# Substitutions in a nanobody against a *Pantoea* AfaD family invasin

The target, an AfaD family invasin from *Pantoea*: MNNTTAGARLRHFALTGLLLTVAGVAQASPVLQLTTTSGLQAGSVKDGTVLMRGRVSSDDPHGGFRLWCVAHAAGSSSARCVLTGQRHTGNTLRVRLSGEGWYPGPGPEGGMMTVNAERSVVFLIEADGDQDAAADTWAVALSAATTD

The starting nanobody, numbered sequentially along its chain: QVQLVESGGGLVQAGGSLRLACIASGRTSGIDMSAWFRQAPGKEREFVAAIVRSVGITYYGESVKGRFTISRDNAKNTVYLQMNRLKPEDTAVYFCAAVRYRPLDPDDPRDYAFWGQGTQVTVSS

This is the structural model for those sequences.
């Protein structure tokens, strides 16, 4: 399946005059919802520890979804994020996108893809390798697109 | 407790074709990612191709894209590598690899749990 990014579309137009013609076009981007795992502690973090759960949703017809980290290291998969601490920018935390039914995206942009065409699909954000996580505030920036 | 056995290697002239097969036996339930790697003498192991057996998504190394095709037959627990337009640079031992978890980077050999013994492919000029 070719990756097709959902584009911005005109969903509504004003009623003008006596004749109504409705050509509904779906919204441009899927919706992302993220929930942090409760009880996370700074310190030693094992590879694969679930840090967040996410949900990507779209009402547009689609064959699946593609997800990627907005900021990722050059030369690495965009399914991996290196997060910078909000309190101390020298702190880093490596995470990755994962989840049952998600696979690495083929091609140079990478990311994760699913061929699950349901309206809403869950995914995970996990620790990417054993590491020591500093006490800090962490934010992850993700983008998503529907695929055909 | 998974055994992978490669076959189909041999000597072939440049421009020719070979088809490798990798048959899995033992406790094969749950294997989802299968791959081919190759190693020429004095060189590091190079990623060739991978396939997600459940959904058929494929990945290729840049040096083989367009010439090699990975495929699977899940009923036979077999993964194939069709190698066309072979070049002397393709000479290597070809290894089959598999894992129950999908790796984030299908080209990272450290993510594969099971390995075959390898089959020699020699391409003469």
């Amino acid at each position: 399946m070719n990756n097709t990014t959902a584009g911005a579309r005109l969903r509504h137009f004003a009623l003008t005059g006596l004749l109504l013609t409705v050509a509904g076009v779906a919204q441009a981007s899927p919706v992302l919802q993220l929930t942090t795992t409760s009880g996370l502690q700074a310190g030693s973090v094992k590879d694969g520890t679930v840090l967040m759960r996410g949900r990507v949703s779209s009402d547009d017809p689609h064959g699946g979804f593609r997800l990627w980290c907005v900021a990722h290291a050059a030369g690495s998969s965009s399914a991996r994020c290196v997060l910078t601490g909000q309190r101390h920018t020298g702190n880093t935390l490596r995470v990755r996108l994962s989840g049952e039914g998600w696979y690495p995206g083929p091609g140079p942009e990478g990311g994760m893809m699913t061929v699950n065409a349901e309206r809403s699909v869950v995914f995970l954000i996990e620790a990417d390798g054993d590491q020591d996580a500093a006490a800090d505030t962490w934010a992850v920036a993700l983008s998503a697109a529907t695929t055909d | 407790q998974v055994q992978l056995v490669e076959s189909g290697g041999g000597l072939v002239q440049a421009g020719g074709s070979l088809r490798l097969a990798c048959i899995a036996s033992g406790r094969t339930s749950g294997i989802d990612m299968s791959a081919w790697f190759r190693q020429a003498p004095g060189k590091e192991r190079e990623f060739v191709a991978a396939i997600v057996r459940s959904v058929g998504i494929t990945y290729y190394g840049e040096s083989v894209k367009g010439r090699f095709t990975i495929s699977r037959d899940n009923a036979k627990n077999t993964v194939y590598l069709q190698m066309n337009r072979l070049k002397p640079e393709d000479t290597a031992v070809y290894f089959c690899a598999a894992v129950r978890y999908r790796p984030l980077d299908p080209d990272d050999p450290r993510d594969y749990a099971f390995w075959g013994q390898g089959t020699q492919v020699t391409v003469s000029s």

All structures and binding outcomes here are computed predictions, with no affinity measurements behind them.

## S54K/L104T

With S54K in CDR2 and L104T in CDR3, predicted binding is weaker than for the starting design, which remains the baseline. Binder Ser54 donates or accepts a hydrogen bond with target Tyr103, whereas lysine only grazes that ring. Binder Leu104 packs against target Arg80 and Arg96, but the shorter threonine merely brushes target Pro104. The pose shifts, and binder Arg102 also loses its packing on Tyr103.

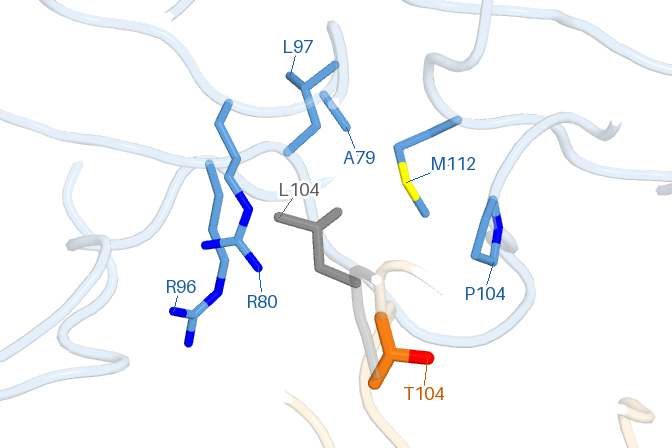
L104T near target Arg80, Arg96 and Pro104, with the old side chain in gray, the new one in orange and target residues in blue. Only one of the repeated predictions is pictured each time, with dashes for its possible hydrogen bonds; the text goes by what most predictions agree on, which may be fewer bonds.

## I57V/R102H

Predicted affinity falls sharply for I57V/R102H, and the mutant has no reliable pose. In the baseline, CDR2 residue Ile57 lies against target Tyr103, Pro106 and Met113, while Arg102 in CDR3 hydrogen-bonds to the backbone of target Gly99 and Trp102. Valine offers less nonpolar surface and histidine lacks arginine's reach, so either could be responsible.

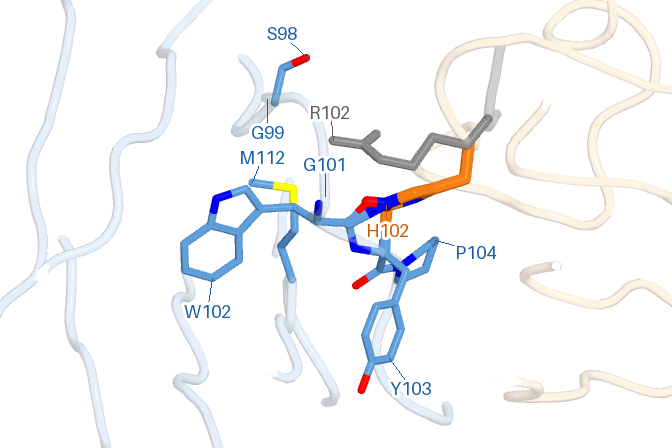
R102H beside target Gly99, Trp102 and Tyr103.

## V52F/V55F

The CDR2 pair V52F/V55F is strongly disfavored by the calculation. Both valines rest on target Tyr103, and Val55 also meets target Val115. Phenylalanine preserves their hydrophobic character but is much larger. Crowding around the tyrosine is a plausible cause, although the mutant yields no dependable complex in which to check it.

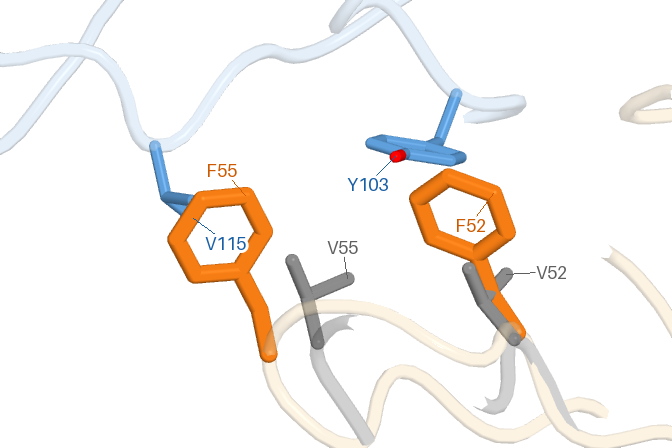
V52F and V55F near target Tyr103 and Val115, with the mutant laid onto the baseline pose.

## V52A/L104M

V52A/L104M leaves predicted affinity about unchanged, and the baseline is kept. Alanine at binder position 52 still packs on target Tyr103, but Met104 gives up leucine's contacts with the target arginines and only skims target Pro104. In a shifted pose, binder Arg102 no longer packs on Tyr103, binder Asp32 does, and binder Tyr101 hydrogen-bonds to the backbone of target Gly99 and Trp102. These gains and losses may roughly cancel.

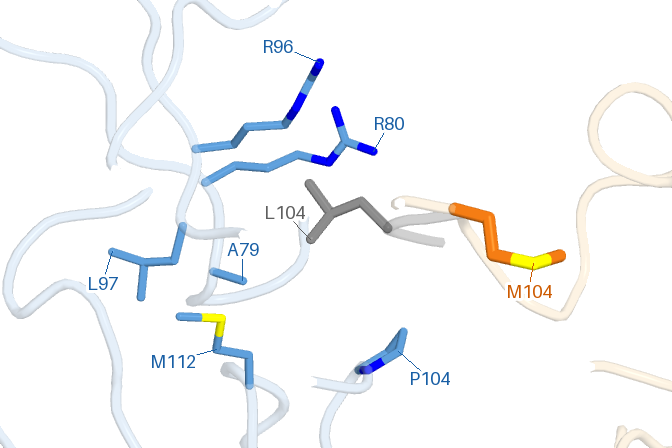
L104M near target Arg80, Arg96 and Pro104.

## M33F/D111E

Predicted binding is stronger with M33F/D111E, which becomes the baseline. Met33 in CDR1 has no persistent contact with the target, whereas Phe33 packs against target Tyr103, adding an aromatic neighbor to a ring already met by CDR2. Binder position 111 in CDR3 makes no lasting contact as either aspartate or glutamate. Phenylalanine is therefore the likelier contributor, though the two substitutions are not tested separately.

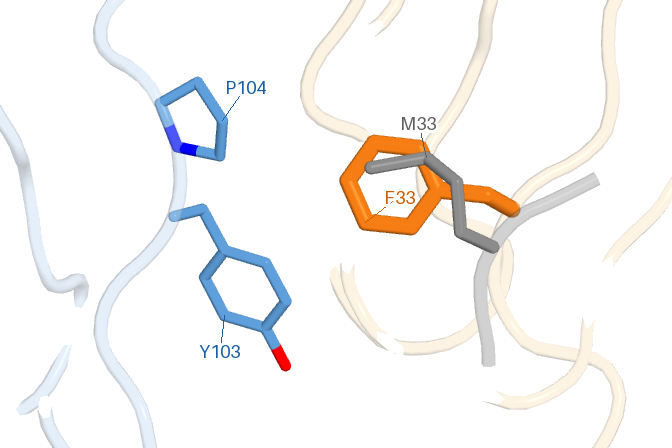
M33F beside target Tyr103 and Pro104.

## F33L/L104N

F33L/L104N is expected to reduce affinity relative to the new baseline. Leucine at binder position 33 loses the contact with target Tyr103, as methionine also lacked it, suggesting that a ring fits here better than an aliphatic chain. In CDR3, Leu104 packs on target Arg80, while the polar asparagine makes only glancing contact with target Arg80, Arg96, Pro104 and Met112.

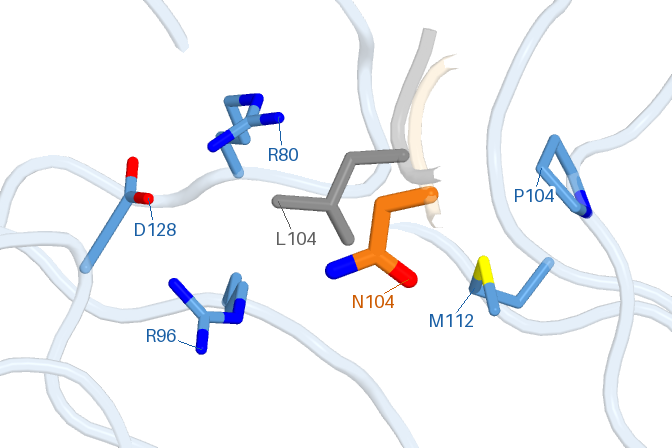
L104N among target Arg80, Arg96, Pro104 and Met112.

## V52G/I57F

For V52G/I57F, predicted binding is much weaker, and no convincing pose emerges. Glycine removes the CDR2 side chain that supports target Tyr103 and makes the backbone more flexible. Phenylalanine replaces binder Ile57, which in this baseline fits against target Tyr103, Pro106, Met113 and Val115. A gap at one position and excess bulk at the other could both disturb this nonpolar patch.

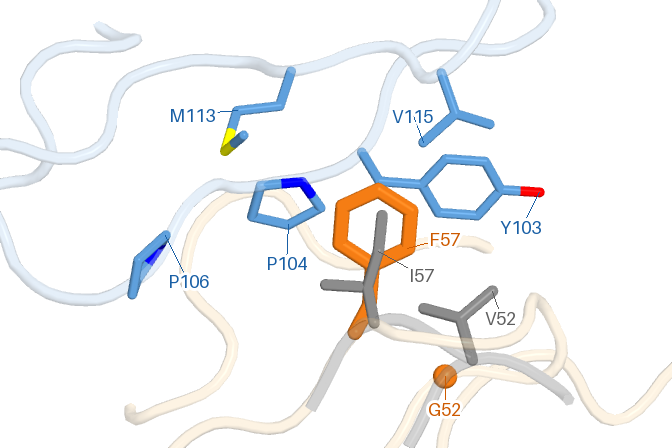
V52G and I57F near target Tyr103, Pro106, Met113 and Val115.

## P103E/L104V

The adjacent CDR3 substitutions P103E/L104V are expected to reduce affinity greatly. Binder Pro103 only brushes target Pro104. Glutamate in its place packs on target Ser98 and hydrogen-bonds to the Gly99 backbone, but also brings its negative charge close to target Glu126. Meanwhile, binder Val104 loses leucine's packing on target Arg80, and binder Ile57 loses target Pro106. Charge repulsion and reduced packing probably outweigh the new contacts.

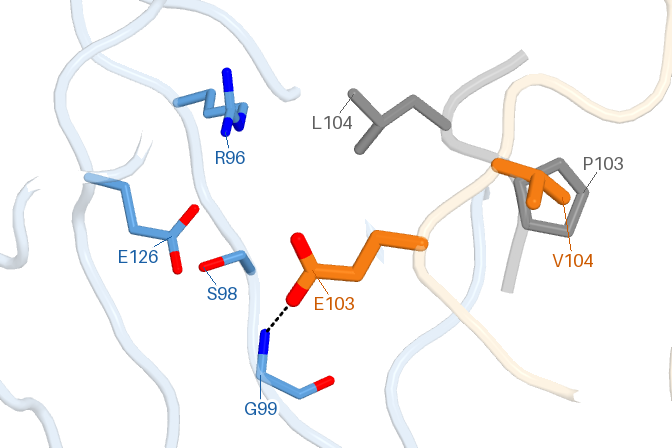
P103E and L104V near target Arg96, Ser98, Gly99 and Glu126, with the old binder laid onto the new pose.

## Y59D/D105S

The calculation strongly disfavors Y59D/D105S, leaving its placement on the target uncertain. Tyr59 in CDR2 packs on target Pro104 and Pro106 and hydrogen-bonds to the Pro104 backbone, a combination that a short, charged aspartate is poorly suited to reproduce. Asp105 in CDR3 forms a salt bridge with target Arg80, which neutral serine cannot. The share of each loss is unresolved.

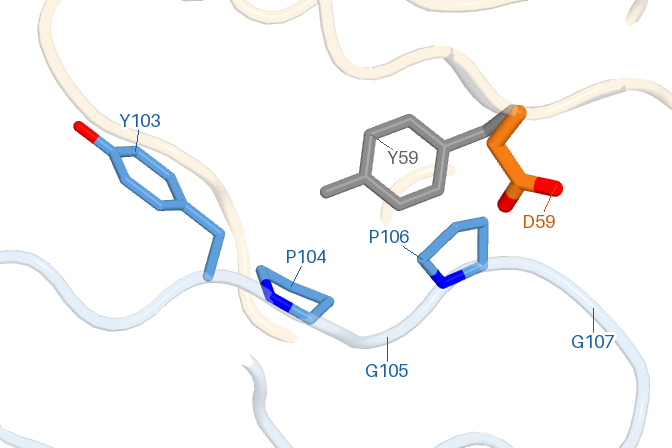
Y59D near target Pro104 and Pro106, with the mutant laid onto the baseline pose.

## P103I/L104W

Predicted affinity rises with P103I/L104W, and both substitutions join M33F/D111E in the baseline. Where binder Leu104 packs on target Arg80, tryptophan packs on target Arg96 and Met112 and hydrogen-bonds to the Leu97 backbone. Its indole suits these strand residues, combining a broad face with an NH donor. Binder Arg102 also gains a hydrogen bond to the target Gly99 backbone, absent from the preceding baseline. Binder Ile103, like proline, only grazes target Pro104, so tryptophan is the more evident contributor, but an effect of isoleucine on loop shape cannot be excluded.

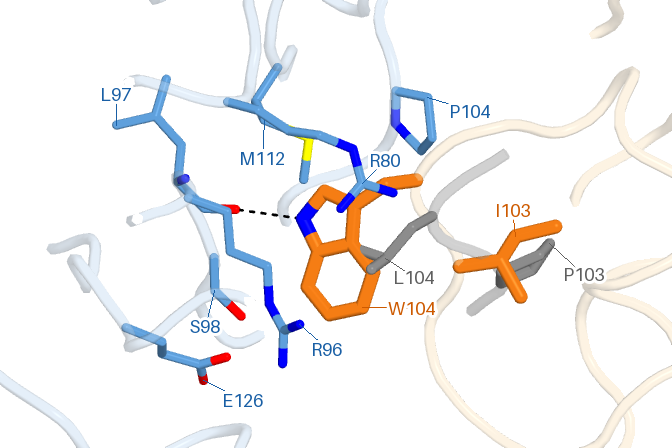
P103I and L104W near target Arg96, Leu97, Pro104 and Met112.

## S54K/W104T

Against this baseline, S54K/W104T gives weaker predicted binding. Lysine at CDR2 position 54 again forfeits the hydrogen bond to target Tyr103, and its slight contact with target Glu100 does not amount to a salt bridge. Binder Thr104 packs on target Arg80 but supplies none of the indole's interactions with Arg96, Leu97 and Met112.

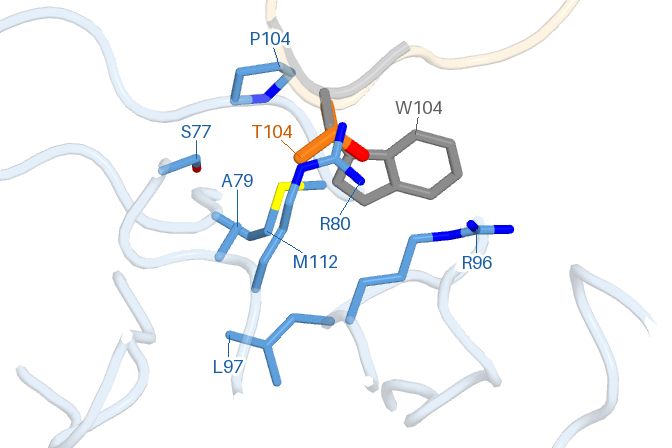
W104T near target Arg80, Arg96, Leu97 and Met112.

## D32N/W104T

Predicted affinity also falls with D32N/W104T. CDR1 position 32 is at the fringe of target Tyr103 as either aspartate or asparagine, so removing its charge changes little that is visible. Binder Thr104 settles against target Ala79 and Arg80, leaving the tryptophan's partners behind, which seems the more probable cause.

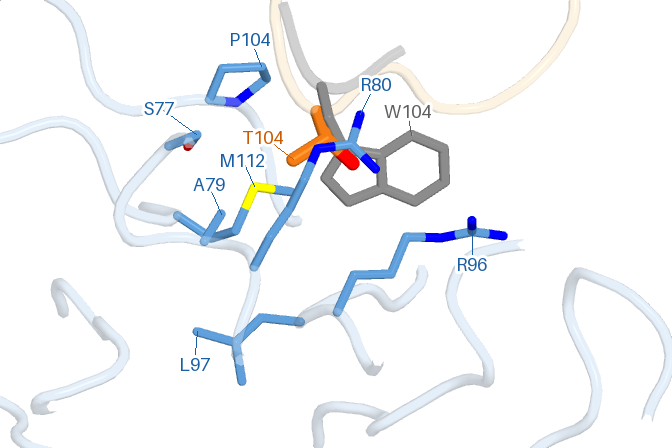
W104T beside target Ala79 and Arg80, with Arg96, Leu97 and Met112 also drawn.

## W104T/R110D

W104T/R110D is disfavored by the calculation. Binder position 110 in CDR3 has no stable target contact before or after its charge is reversed. Thr104 once more packs only on target Arg80, and binder Arg102 loses its hydrogen bond to the target Gly99 backbone. Since W104T accompanies a predicted decline with three different partners, loss of the indole is the simplest shared explanation.

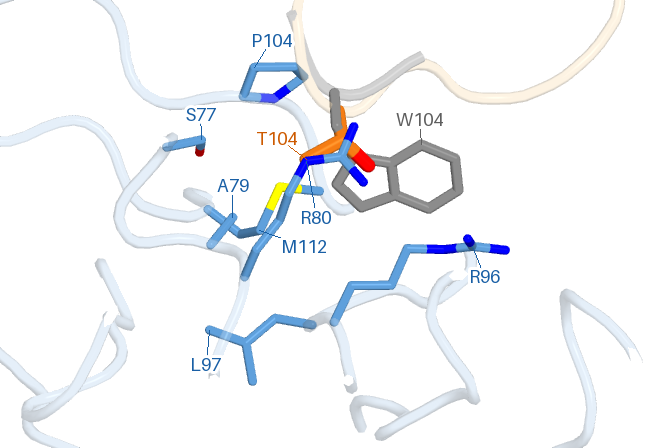
W104T near target Arg80, Arg96, Leu97 and Met112.

## V52I/I103D

With V52I/I103D, predicted binding is far weaker and the complex is not reliably modelled. Isoleucine adds just a methylene to binder Val52, though space against target Tyr103 may be limited. Aspartate replaces binder Ile103, which has only marginal contact with target Pro104. It might approach target Glu126, as glutamate at this CDR3 position does, but without a pose that repulsion is conjecture.

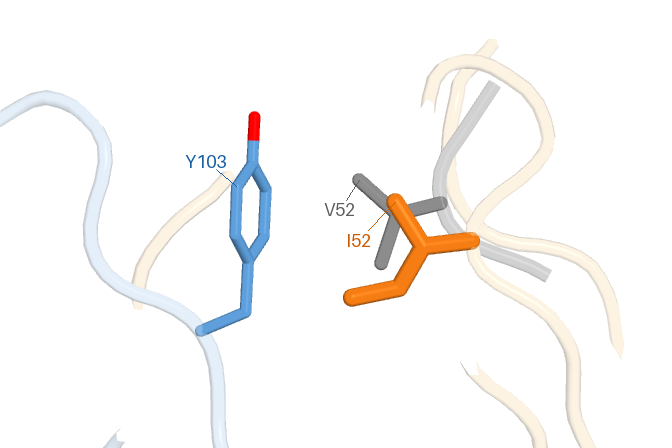
V52I beside target Tyr103.

## F33L/R102L

F33L/R102L is expected to reduce affinity severely, and no trustworthy pose is found. In the baseline, binder Phe33 packs on target Tyr103 and Pro104. Binder Arg102 lies against target Gly99 and hydrogen-bonds to Ser98 and to the backbone of Gly99 and Trp102. A leucine side chain can form none of these bonds, so the mutant probably loses a polar anchor together with its aromatic packing.

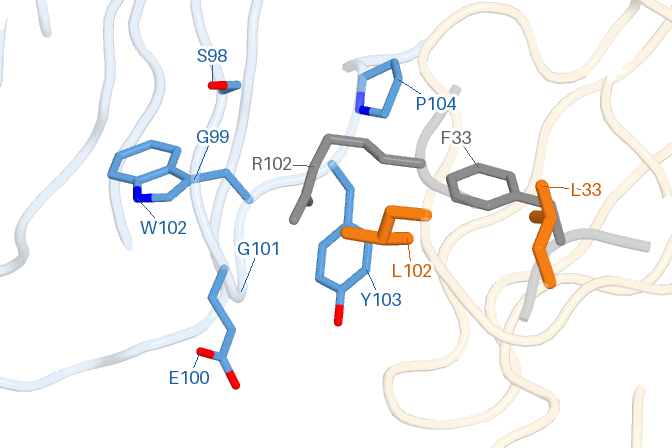
F33L and R102L near target Ser98, Gly99, Trp102, Tyr103 and Pro104.

## T58Y/W104Y

Predicted affinity falls for T58Y/W104Y. CDR2 position 58 only skims target Pro106 with either side chain. Binder Tyr104 retains packing on target Arg96 and hydrogen-bonds to Ser98 and Glu126, but lacks tryptophan's contacts with Met112 and the Leu97 backbone. Elsewhere, binder Asp32 gains a hydrogen bond to target Tyr103, and binder Ile57 loses target Met113. The new polar contacts apparently fail to repay the loss of the backbone bond and the packing on both methionines.

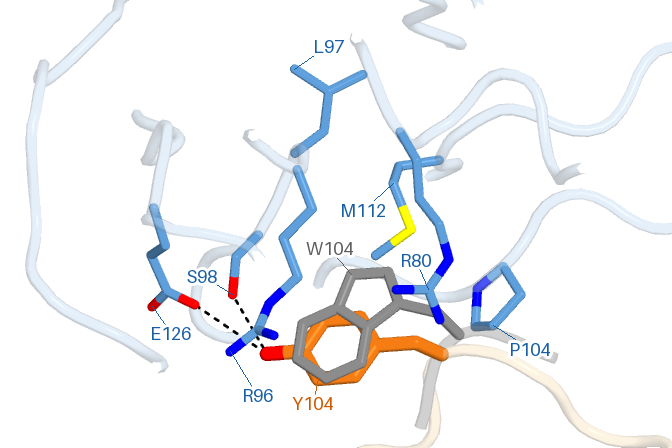
W104Y among target Arg96, Leu97, Ser98, Met112 and Glu126.

## D32N/W104G

The calculation heavily disfavors D32N/W104G and gives it no well-defined pose. Binder Asp32 has little contact with target Tyr103 to lose, while glycine removes the whole side chain that engages target Arg96, Leu97 and Met112. D32N with Thr104 keeps a pose and suffers a smaller predicted loss, which points to glycine, perhaps through added CDR3 flexibility as well as lost packing.

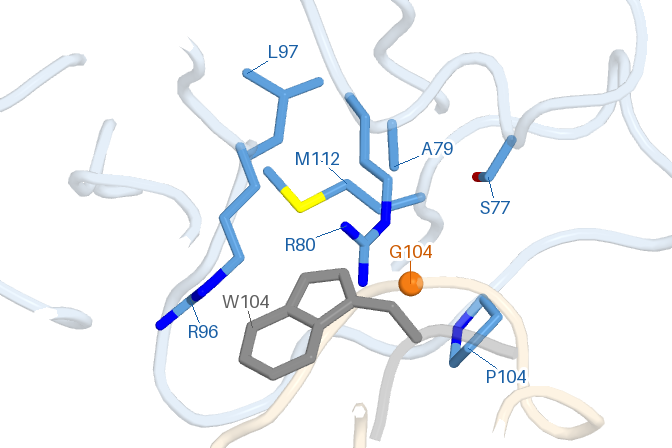
W104G near target Arg96, Leu97 and Met112.

## The resulting design and the target's preferences

The best design carries M33F/P103I/L104W/D111E. Its predicted binding is much stronger than that of the starting nanobody, and its interface is modelled with confidence.

Its sequence: QVQLVESGGGLVQAGGSLRLACIASGRTSGIDFSAWFRQAPGKEREFVAAIVRSVGITYYGESVKGRFTISRDNAKNTVYLQMNRLKPEDTAVYFCAAVRYRIWDPDDPREYAFWGQGTQVTVSS

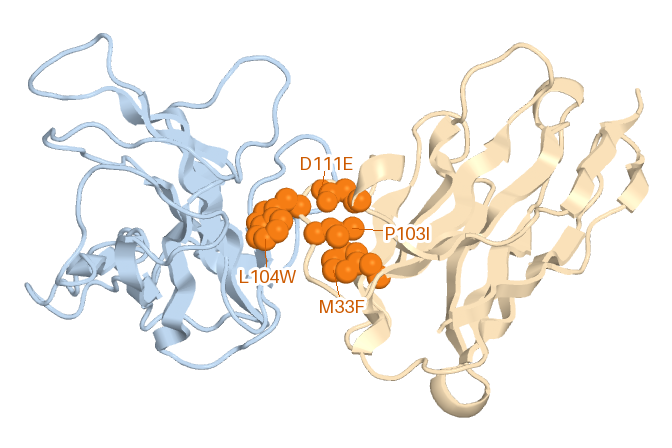
The whole final complex, with the target in pale blue, the binder in pale orange and the side chains that differ from the start as orange spheres.

The predictions favor a binder that surrounds target Tyr103 and follows its loop through Pro104 and Pro106. On the binder, this means an aromatic ring at position 33, compact nonpolar side chains at 52, 55 and 57, a small hydrogen-bonding residue at 54, and tyrosine at 59. Binder Pro106 adds packing on target Pro104.

In CDR3, the favored residues are arginine at 102 for the target backbone at Gly99 and Trp102, aspartate at 105 opposite target Arg80, and tryptophan at 104 to cover target Arg96 and Met112 while bonding to the Leu97 backbone. Binder positions 32, 58, 110 and 111 make little or no direct contact.

Because every mutant pairs two substitutions, preferences at single positions remain inferences. Within that limit, the predictions argue against enlarging the CDR2 residues around target Tyr103, placing lysine at binder position 54, stripping position 52 or 104 to glycine, and replacing Arg102 or Trp104 with smaller side chains. They also disfavor an acidic residue at binder position 103, where it can meet the like charge of target Glu126.